The target, a YceI family protein from Crocinitomicaceae: MEIKTSNSTVNFTIKKLFFLTVEGKLPGVIGTVNWNENDLSTSNVELQIPLANLDTKNAKRNEHLKQKDFFNVAEYPKIVFSSNEITKENNQFWVNGLLMIAGTTNNIKFPFQLKDGNITGKLSLDRNDFKVGKIPSFIASNIVNITFNCLIS

The starting design, a 63-residue minibinder: MWGIIKFSKKDFTFYLYKKGDLAIFRIEYNKLGKSLEVKMKLTEEEAKKFFDKIIEWVLEDVQ

Here is the predicted structure of the unmutated complex.
Amino acid sequence: MEIKTSNSTVNFTIKKLFFLTVEGKLPGVIGTVNWNENDLSTSNVELQIPLANLDTKNAKRNEHLKQKDFFNVAEYPKIVFSSNEITKENNQFWVNGLLMIAGTTNNIKFPFQLKDGNITGKLSLDRNDFKVGKIPSFIASNIVNITFNCLIS
Amino acid sequence: MWGIIKFSKKDFTFYLYKKGDLAIFRIEYNKLGKSLEVKMKLTEEEAKKFFDKIIEWVLEDVQ
Repeated sequence: MEIKTSNSTVNFTIKKLFFLTVEGKLPGVIGTVNWNENDLSTSNVELQIPLANLDTKNAKRNEHLKQKDFFNVAEYPKIVFSSNEITKENNQFWVNGLLMIAGTTNNIKFPFQLKDGNITGKLSLDRNDFKVGKIPSFIASNIVNITFNCLIS
Repeated sequence: MWGIIKFSKKDFTFYLYKKGDLAIFRIEYNKLGKSLEVKMKLTEEEAKKFFDKIIEWVLEDVQ
């Protein structure tokens, strides 16, 4: 199965000065999903998210986020996720895998739902684990909240 | 020795001043009536440089 890019969204939020919210969209997600609910050991997810069209509704911020101290899009044009293990725990699906952002790879685990061909979920990341944005936490939160809704077919 | 340094642009007002041996950075967001203070042990030169960086980061209007 493949991700239907035009019907799929990946969004993030980050707090600024503790009380402002910056919202961003990461359009253009592509990938493949092999899914067998009866044998999750044969299931996997491979995703790529291009960063060229990231959109925070502020053109100067969009360009700034692509620079070397943030996403470094010139060197690392895509976010990449590869699943290692998909499990079901208390009727909740979880995926464990390797996430690469701006040249740094970390193992992450997060919950998701699959319903009517839509993979949905939320996760939080610490941007310092990926060395993204060398700015103090009182300017921009270390925690980035991510919401995804990806259609597969 | 510095006194109080104040800079306003858009909906923000920035202050740098000294209290004892601490540099005090105050950021006010007038649109919501919210503010924040950060206190650090810095020299005058370090504090002025950091004040400029804070303004850059908050305004997101840097080169």

The site on the target has a hydrophobic part and a basic one. Leu17, Phe18, Phe19 and Leu20 form one nonpolar stretch, and Ile135, Pro136, Phe138 and Ile139 another. Lys16 adds a positive charge, as do Lys60 and Arg61 in a helical region that includes His64 and Leu65. The binder meets this surface with three of its strands and the end of its helix. All structures and binding effects described here are computed predictions, and none has been measured.

Binding to the target under E60D is predicted to be preserved. The binder's Glu60, near the end of the helix, forms salt bridges with the target's Lys16 and Arg61. The shorter aspartate only brushes the target's Lys60, Arg61 and His64, while the binder's Asp61 moves against Lys16. The salt bridges thus seem dispensable, and the starting design remains the current lead.

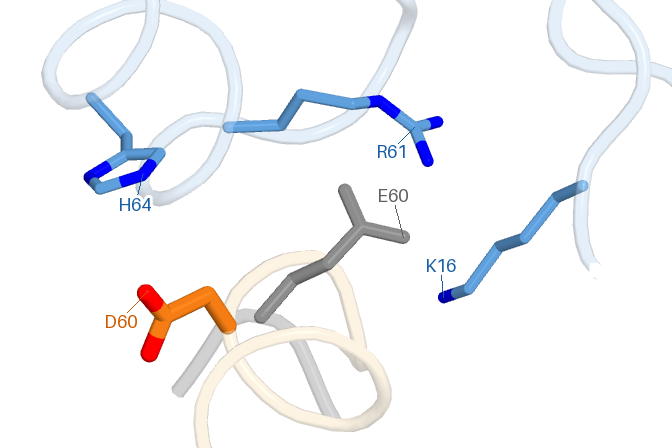
E60D near the target's Lys16, Arg61 and His64, with the old side chain in gray, the new one in orange and target residues in blue. Each close-up shows one of several predicted models, with close polar atoms joined by dashes; some don't hold up in repeat predictions, and the text doesn't count them.

Due to D61F, the modelled interaction is reinforced. Asp61, in the binder's helix, rests against the target's Lys60. Phenylalanine reaches the target's His64, Leu65, Phe70 and Ile135, and its backbone hydrogen-bonds to Lys16 and Arg61. The binder's Val62 gains contact with Lys16 and Leu17, while its Val58 gives up both and its Phe50 leaves Pro136. Burying a ring among largely nonpolar groups probably outweighs these losses. This mutant becomes the current lead.

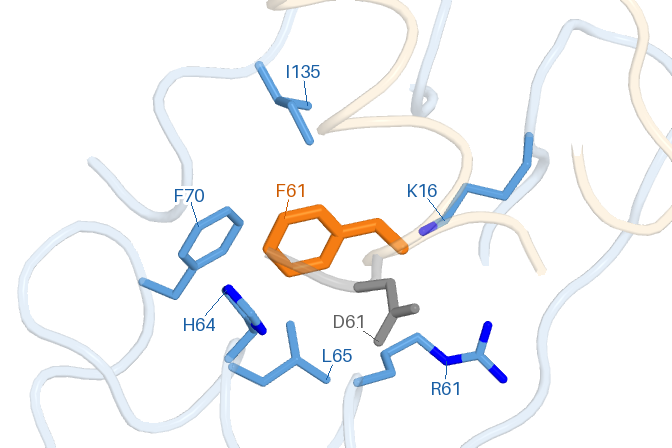
D61F, with the old binder laid onto the new pose, among the target's Lys16, Arg61, His64, Leu65, Phe70 and Ile135.

The model's output for T43S is essentially unaltered binding. Neither threonine nor serine at this binder loop position makes lasting contact with the target, so removing a methyl group has little to disturb. The edit is not kept.

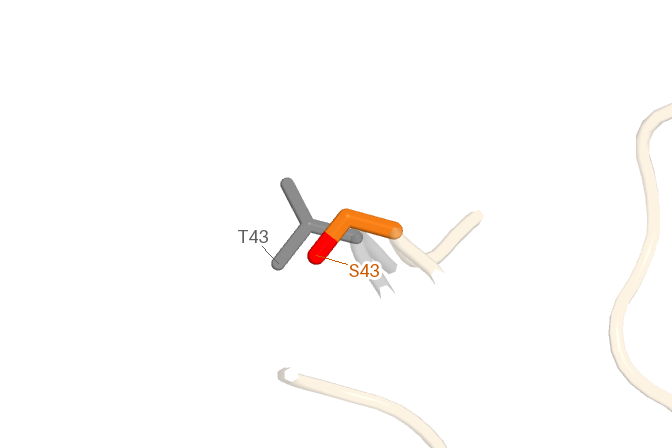
T43S, with no target residue close enough to be drawn.

With K34L and L36V installed, the binder is expected to prove far inferior. In the current lead, both positions lie on the fourth strand, Lys34 against the target's Phe19 and Leu36 against Leu17, Phe18 and Phe138. The mutant cannot be placed on the target reliably, so its contacts are unknown. Shorter side chains may leave the strand without enough grip, but the blame cannot be divided, and both edits are dropped.

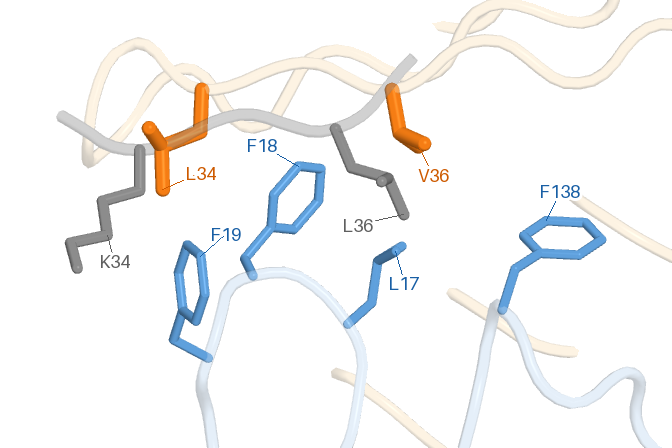
K34L and L36V, with the target's Leu17, Phe18, Phe19 and Phe138.

Predicted binding under V62Y is impaired. Val62, at the tip of the binder's helix, fits against the target's Lys16 and Leu17, whereas tyrosine only grazes Lys16 and Arg61. The binder's Val58 regains Leu17, but its Glu60 loses the contact it now has with His64. The space seems better suited to a compact side chain, and valine stays.

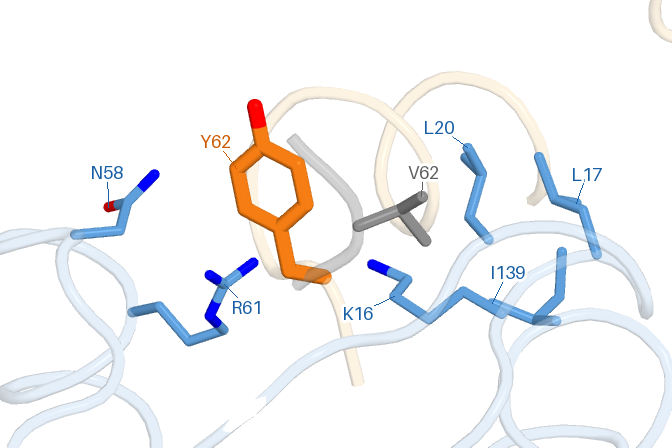
V62Y, with target residues including Lys16, Leu17 and Arg61.

Due to K34E and E60Q, the computed interaction is severely undermined. The contacts do not explain this: binder position 34 still lies against the target's Phe19, and position 60 against His64. One edit reverses a charge and the other removes one, so electrostatics may contribute, though neither edit is tested alone. The current lead stands.

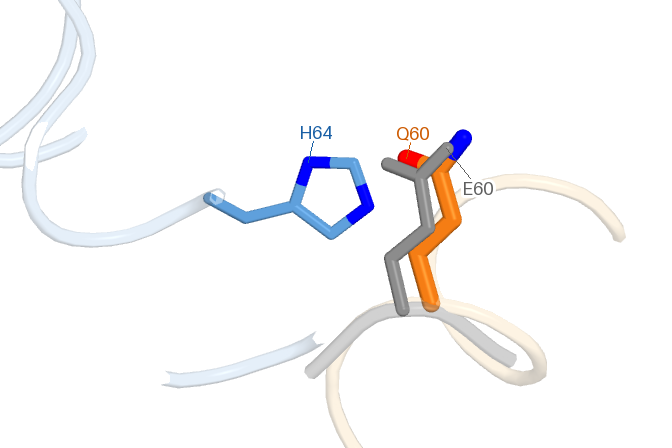
E60Q beside the target's His64.

For F50W with E60D, the model returns improved binding. Phe50, in the binder's helix, touches the target's Phe138. The broader tryptophan spans both Phe138 and Pro136, and the binder's Met40 also comes to meet Phe138. Asp60 lies against His64, as glutamate does. Since E60D alone is neutral in the starting design, the added aromatic surface is the likelier cause, although that comparison predates Phe61. Both edits enter the current lead.

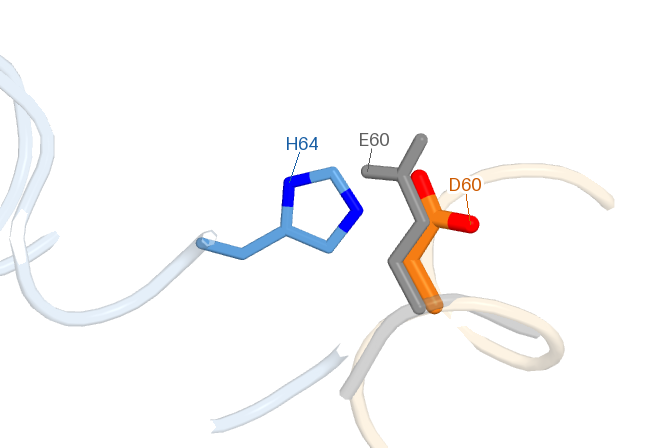
E60D beside the target's His64.

With F12Y installed, the design is predicted to be a poorer binder. Phe12, on the binder's second strand, nestles against the target's Leu17 and Leu20, which tyrosine scarcely reaches. The added hydroxyl is presumably unwelcome between leucines, which offer it no side-chain hydrogen bond. A new salt bridge from the binder's Asp60 to the target's Lys60 does not compensate, and Phe12 is retained.

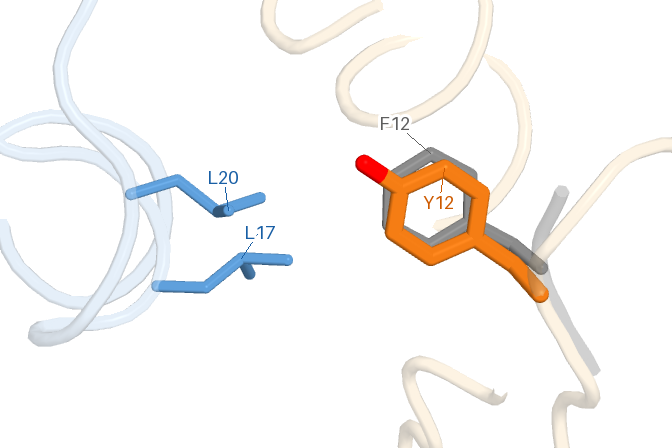
F12Y beside the target's Leu17 and Leu20.

Binding under L32P and Q63M is impaired in the prediction. Leu32, in a binder loop, has only a glancing contact with the target's Leu20, and proline has no persistent one. The terminal Gln63 makes backbone hydrogen bonds to the target's Asn58 and Arg61, and methionine keeps only the latter. Asp60 again pairs with the target's Lys60. Either a proline-constrained loop or a looser terminus could be responsible, and neither edit is kept.

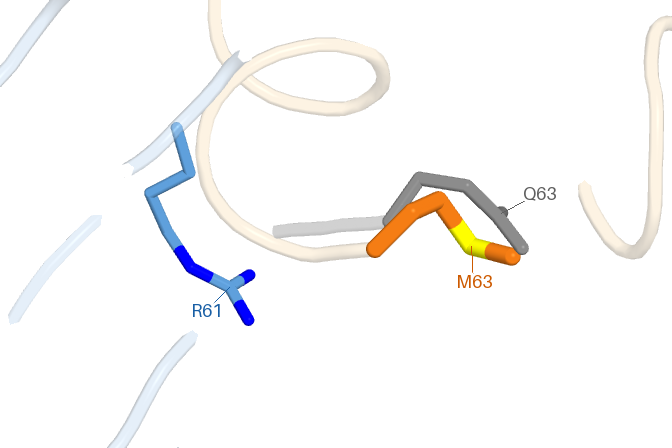
Q63M beside the target's Arg61.

Due to Y29W, the modelled interaction is badly undermined. Tyr29, on the binder's third strand, lies against the target's Phe19 and Leu20. Tryptophan keeps both and adds Leu17, but the binder's Phe12 loses that same leucine, which suggests that the larger ring crowds its neighbor out. Farther away, Gln63 loses its backbone hydrogen bond to the target's Arg61, while Val62 gains one to Lys16 and Asp60 pairs with the target's Lys60. New contacts need not mean a better fit, and tyrosine stays.

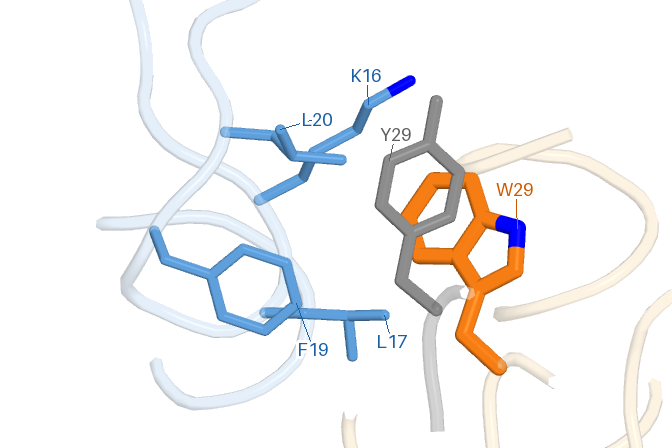
Y29W, with the target's Lys16, Leu17, Phe19 and Leu20.

The model's output for I27V is impaired binding. Ile27, also on the binder's third strand, presses against the target's Leu17. Valine, one carbon smaller, makes only faint contact, probably leaving the leucine less well enclosed. The current lead keeps isoleucine.

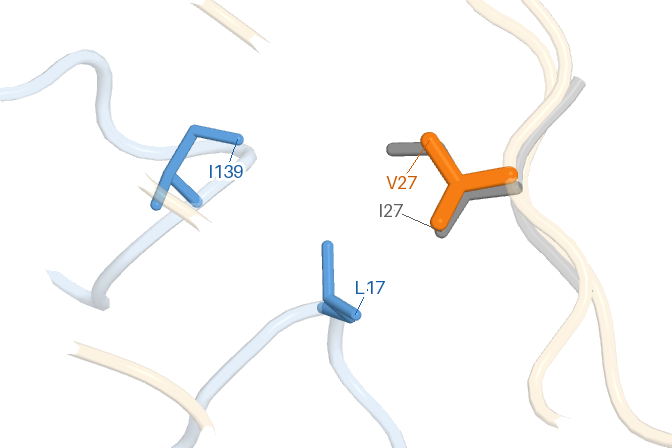
I27V, with the target's Leu17 and Ile139.

With D60E and F61D installed, the binder is expected to prove inferior. Both edits restore starting residues in the helix. Glu60 adds a hydrogen bond to its contact with the target's His64. Asp61 forms salt bridges with the target's Lys16 and Arg61 and backbone hydrogen bonds to Asn58 and Arg61, but abandons His64, Leu65, Phe70 and Ile135. The binder's Val58 regains its bond to Lys16, while Trp50 loses Phe138 and Val62 loses Lys16 and Leu17. Given the earlier single edits at these positions, the missing ring is the probable cause: exposed ion pairs seem a poor substitute for nonpolar burial. The mutant is set aside.

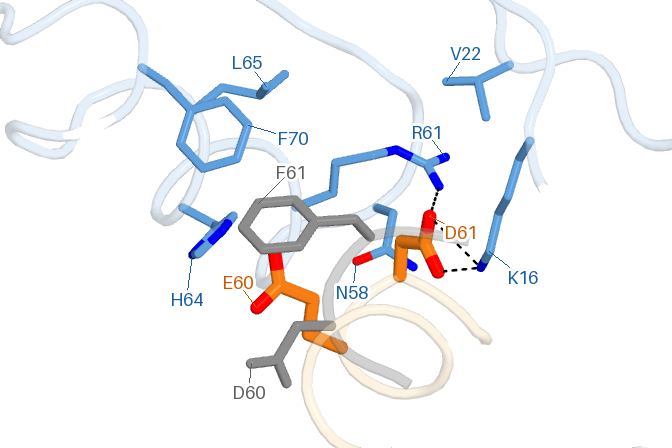
D60E and F61D, with target residues including Lys16, Asn58, Arg61, His64, Leu65 and Phe70.

Binding under L32S and L36I is predicted to be improved. In the binder's loop, serine gives up leucine's marginal contact with the target's Leu20. On the fourth strand, isoleucine keeps Leu17, Phe18 and Phe138 and adds Phe19, while the binder's Gln63 loses its backbone bond to Arg61. Isoleucine's branching suits a strand, and serine suits an exposed loop, so either may help. Both pass into the current lead.

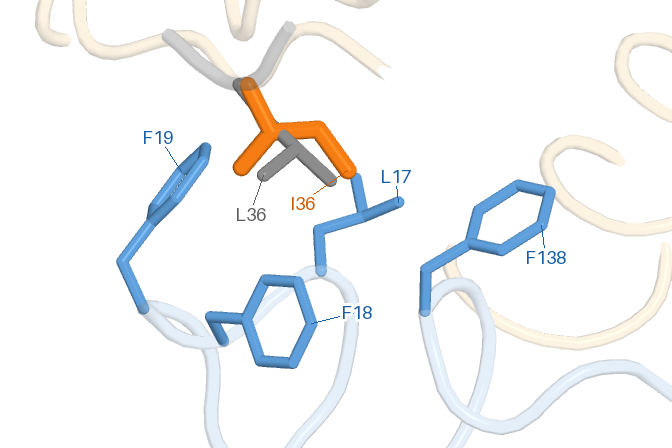
L36I among the target's Leu17, Phe18, Phe19 and Phe138.

Due to F12V and I36V, the computed interaction is greatly weakened. Val12 no longer holds the target's Leu17 or Leu20, and Val36 keeps Leu17 and Phe18 but loses Phe19 and Phe138. The binder's Tyr29 and Val58 move onto Leu17, and Gln63 recovers its bond to Arg61. These adjustments apparently cannot replace the nonpolar bulk removed from two strands at once. Both edits are discarded.

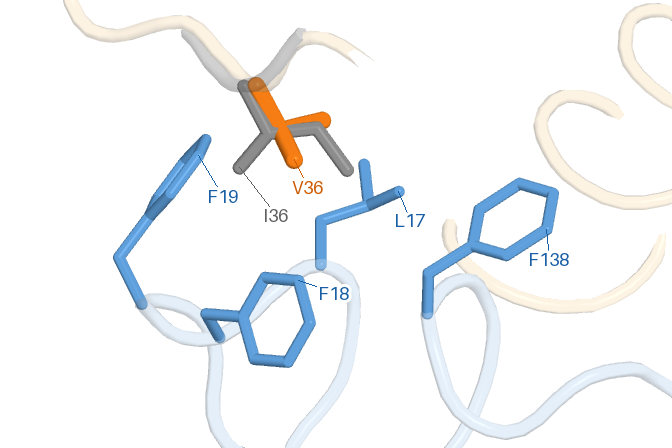
I36V, with the target's Leu17, Phe18, Phe19 and Phe138.

For I27V with Q63M, the model returns strongly impaired binding. This time the binder's Val27 does stay against the target's Leu17, while Met63 loses the backbone hydrogen bond to Asn58 and only skims Asn58 and Arg61. I27V alone costs less in an earlier lead, which hints that the terminal edit adds to the damage. Neither is carried forward.

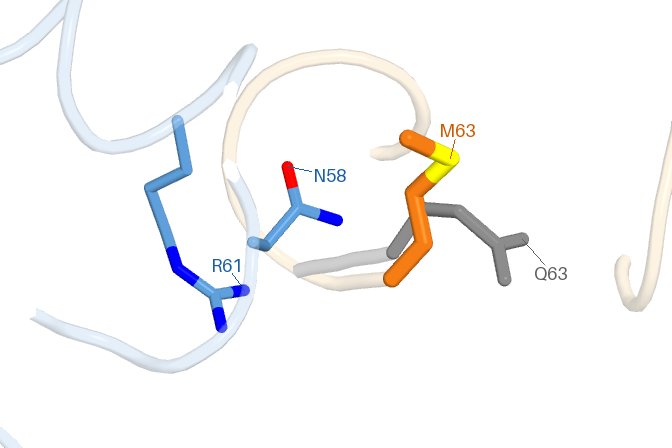
Q63M near the target's Asn58 and Arg61.

With V38L installed, the design is predicted to be a far poorer binder. Valine and leucine at this fourth-strand position both touch the target's Phe138. With leucine, however, the binder's Ile36 loses Phe138, Trp50 loses Pro136 and Phe61 loses Leu65. The longer side chain probably acts as a wedge that holds its neighbors off the target, and valine stays.

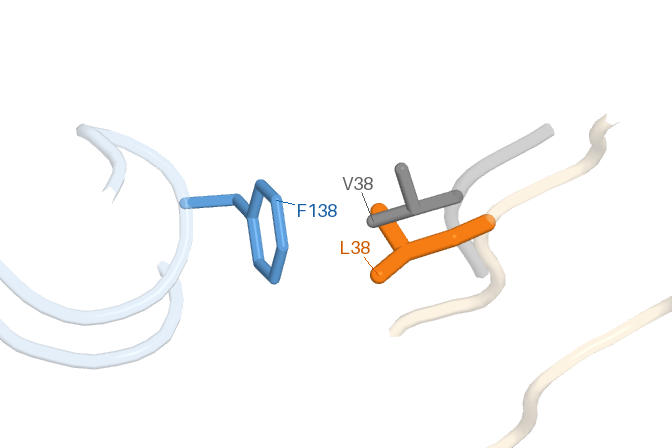
V38L against the target's Phe138.

The best design overall carries L32S, L36I, F50W, E60D and D61F, and its predicted binding is far better than that of the start, with a confidently modelled interface. Its sequence is: MWGIIKFSKKDFTFYLYKKGDLAIFRIEYNKSGKSIEVKMKLTEEEAKKWFDKIIEWVLDFVQ

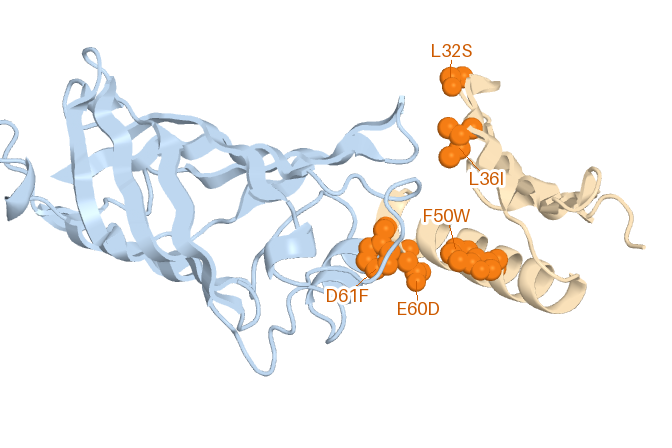
The whole final complex, with the target in pale blue, the binder in pale orange and the side chains that differ from the start as orange spheres.

Against this target, the predictions favor closely fitted nonpolar side chains. The target's stretch from Leu17 to Leu20 is best met by the binder's Phe12, Ile27, Tyr29 and Ile36, with Lys34 alongside Phe19. The stretch from Ile135 to Ile139 takes a compact Val38 and the broad ring of Trp50, supported by Met40, Ile54 and Trp57, which are never varied. At the end of the helix, the clearest preference is for phenylalanine at binder position 61, reaching the target's His64, Leu65, Phe70 and Ile135. It is flanked by an acidic residue at 60 and a small Val62, with Gln63 bonding through the backbone to Asn58.

The predictions disfavor extra bulk at binder positions 29, 38 and 62, a hydroxyl on the ring at 12, and a shorter side chain at 27. Valine at 12 or 36, replacement of Lys34, glutamine at 60, proline at 32 and methionine at 63 are also suspect, although each appears only alongside another edit. Despite the positive charges at this site, the models give no reason to trade nonpolar packing for salt bridges.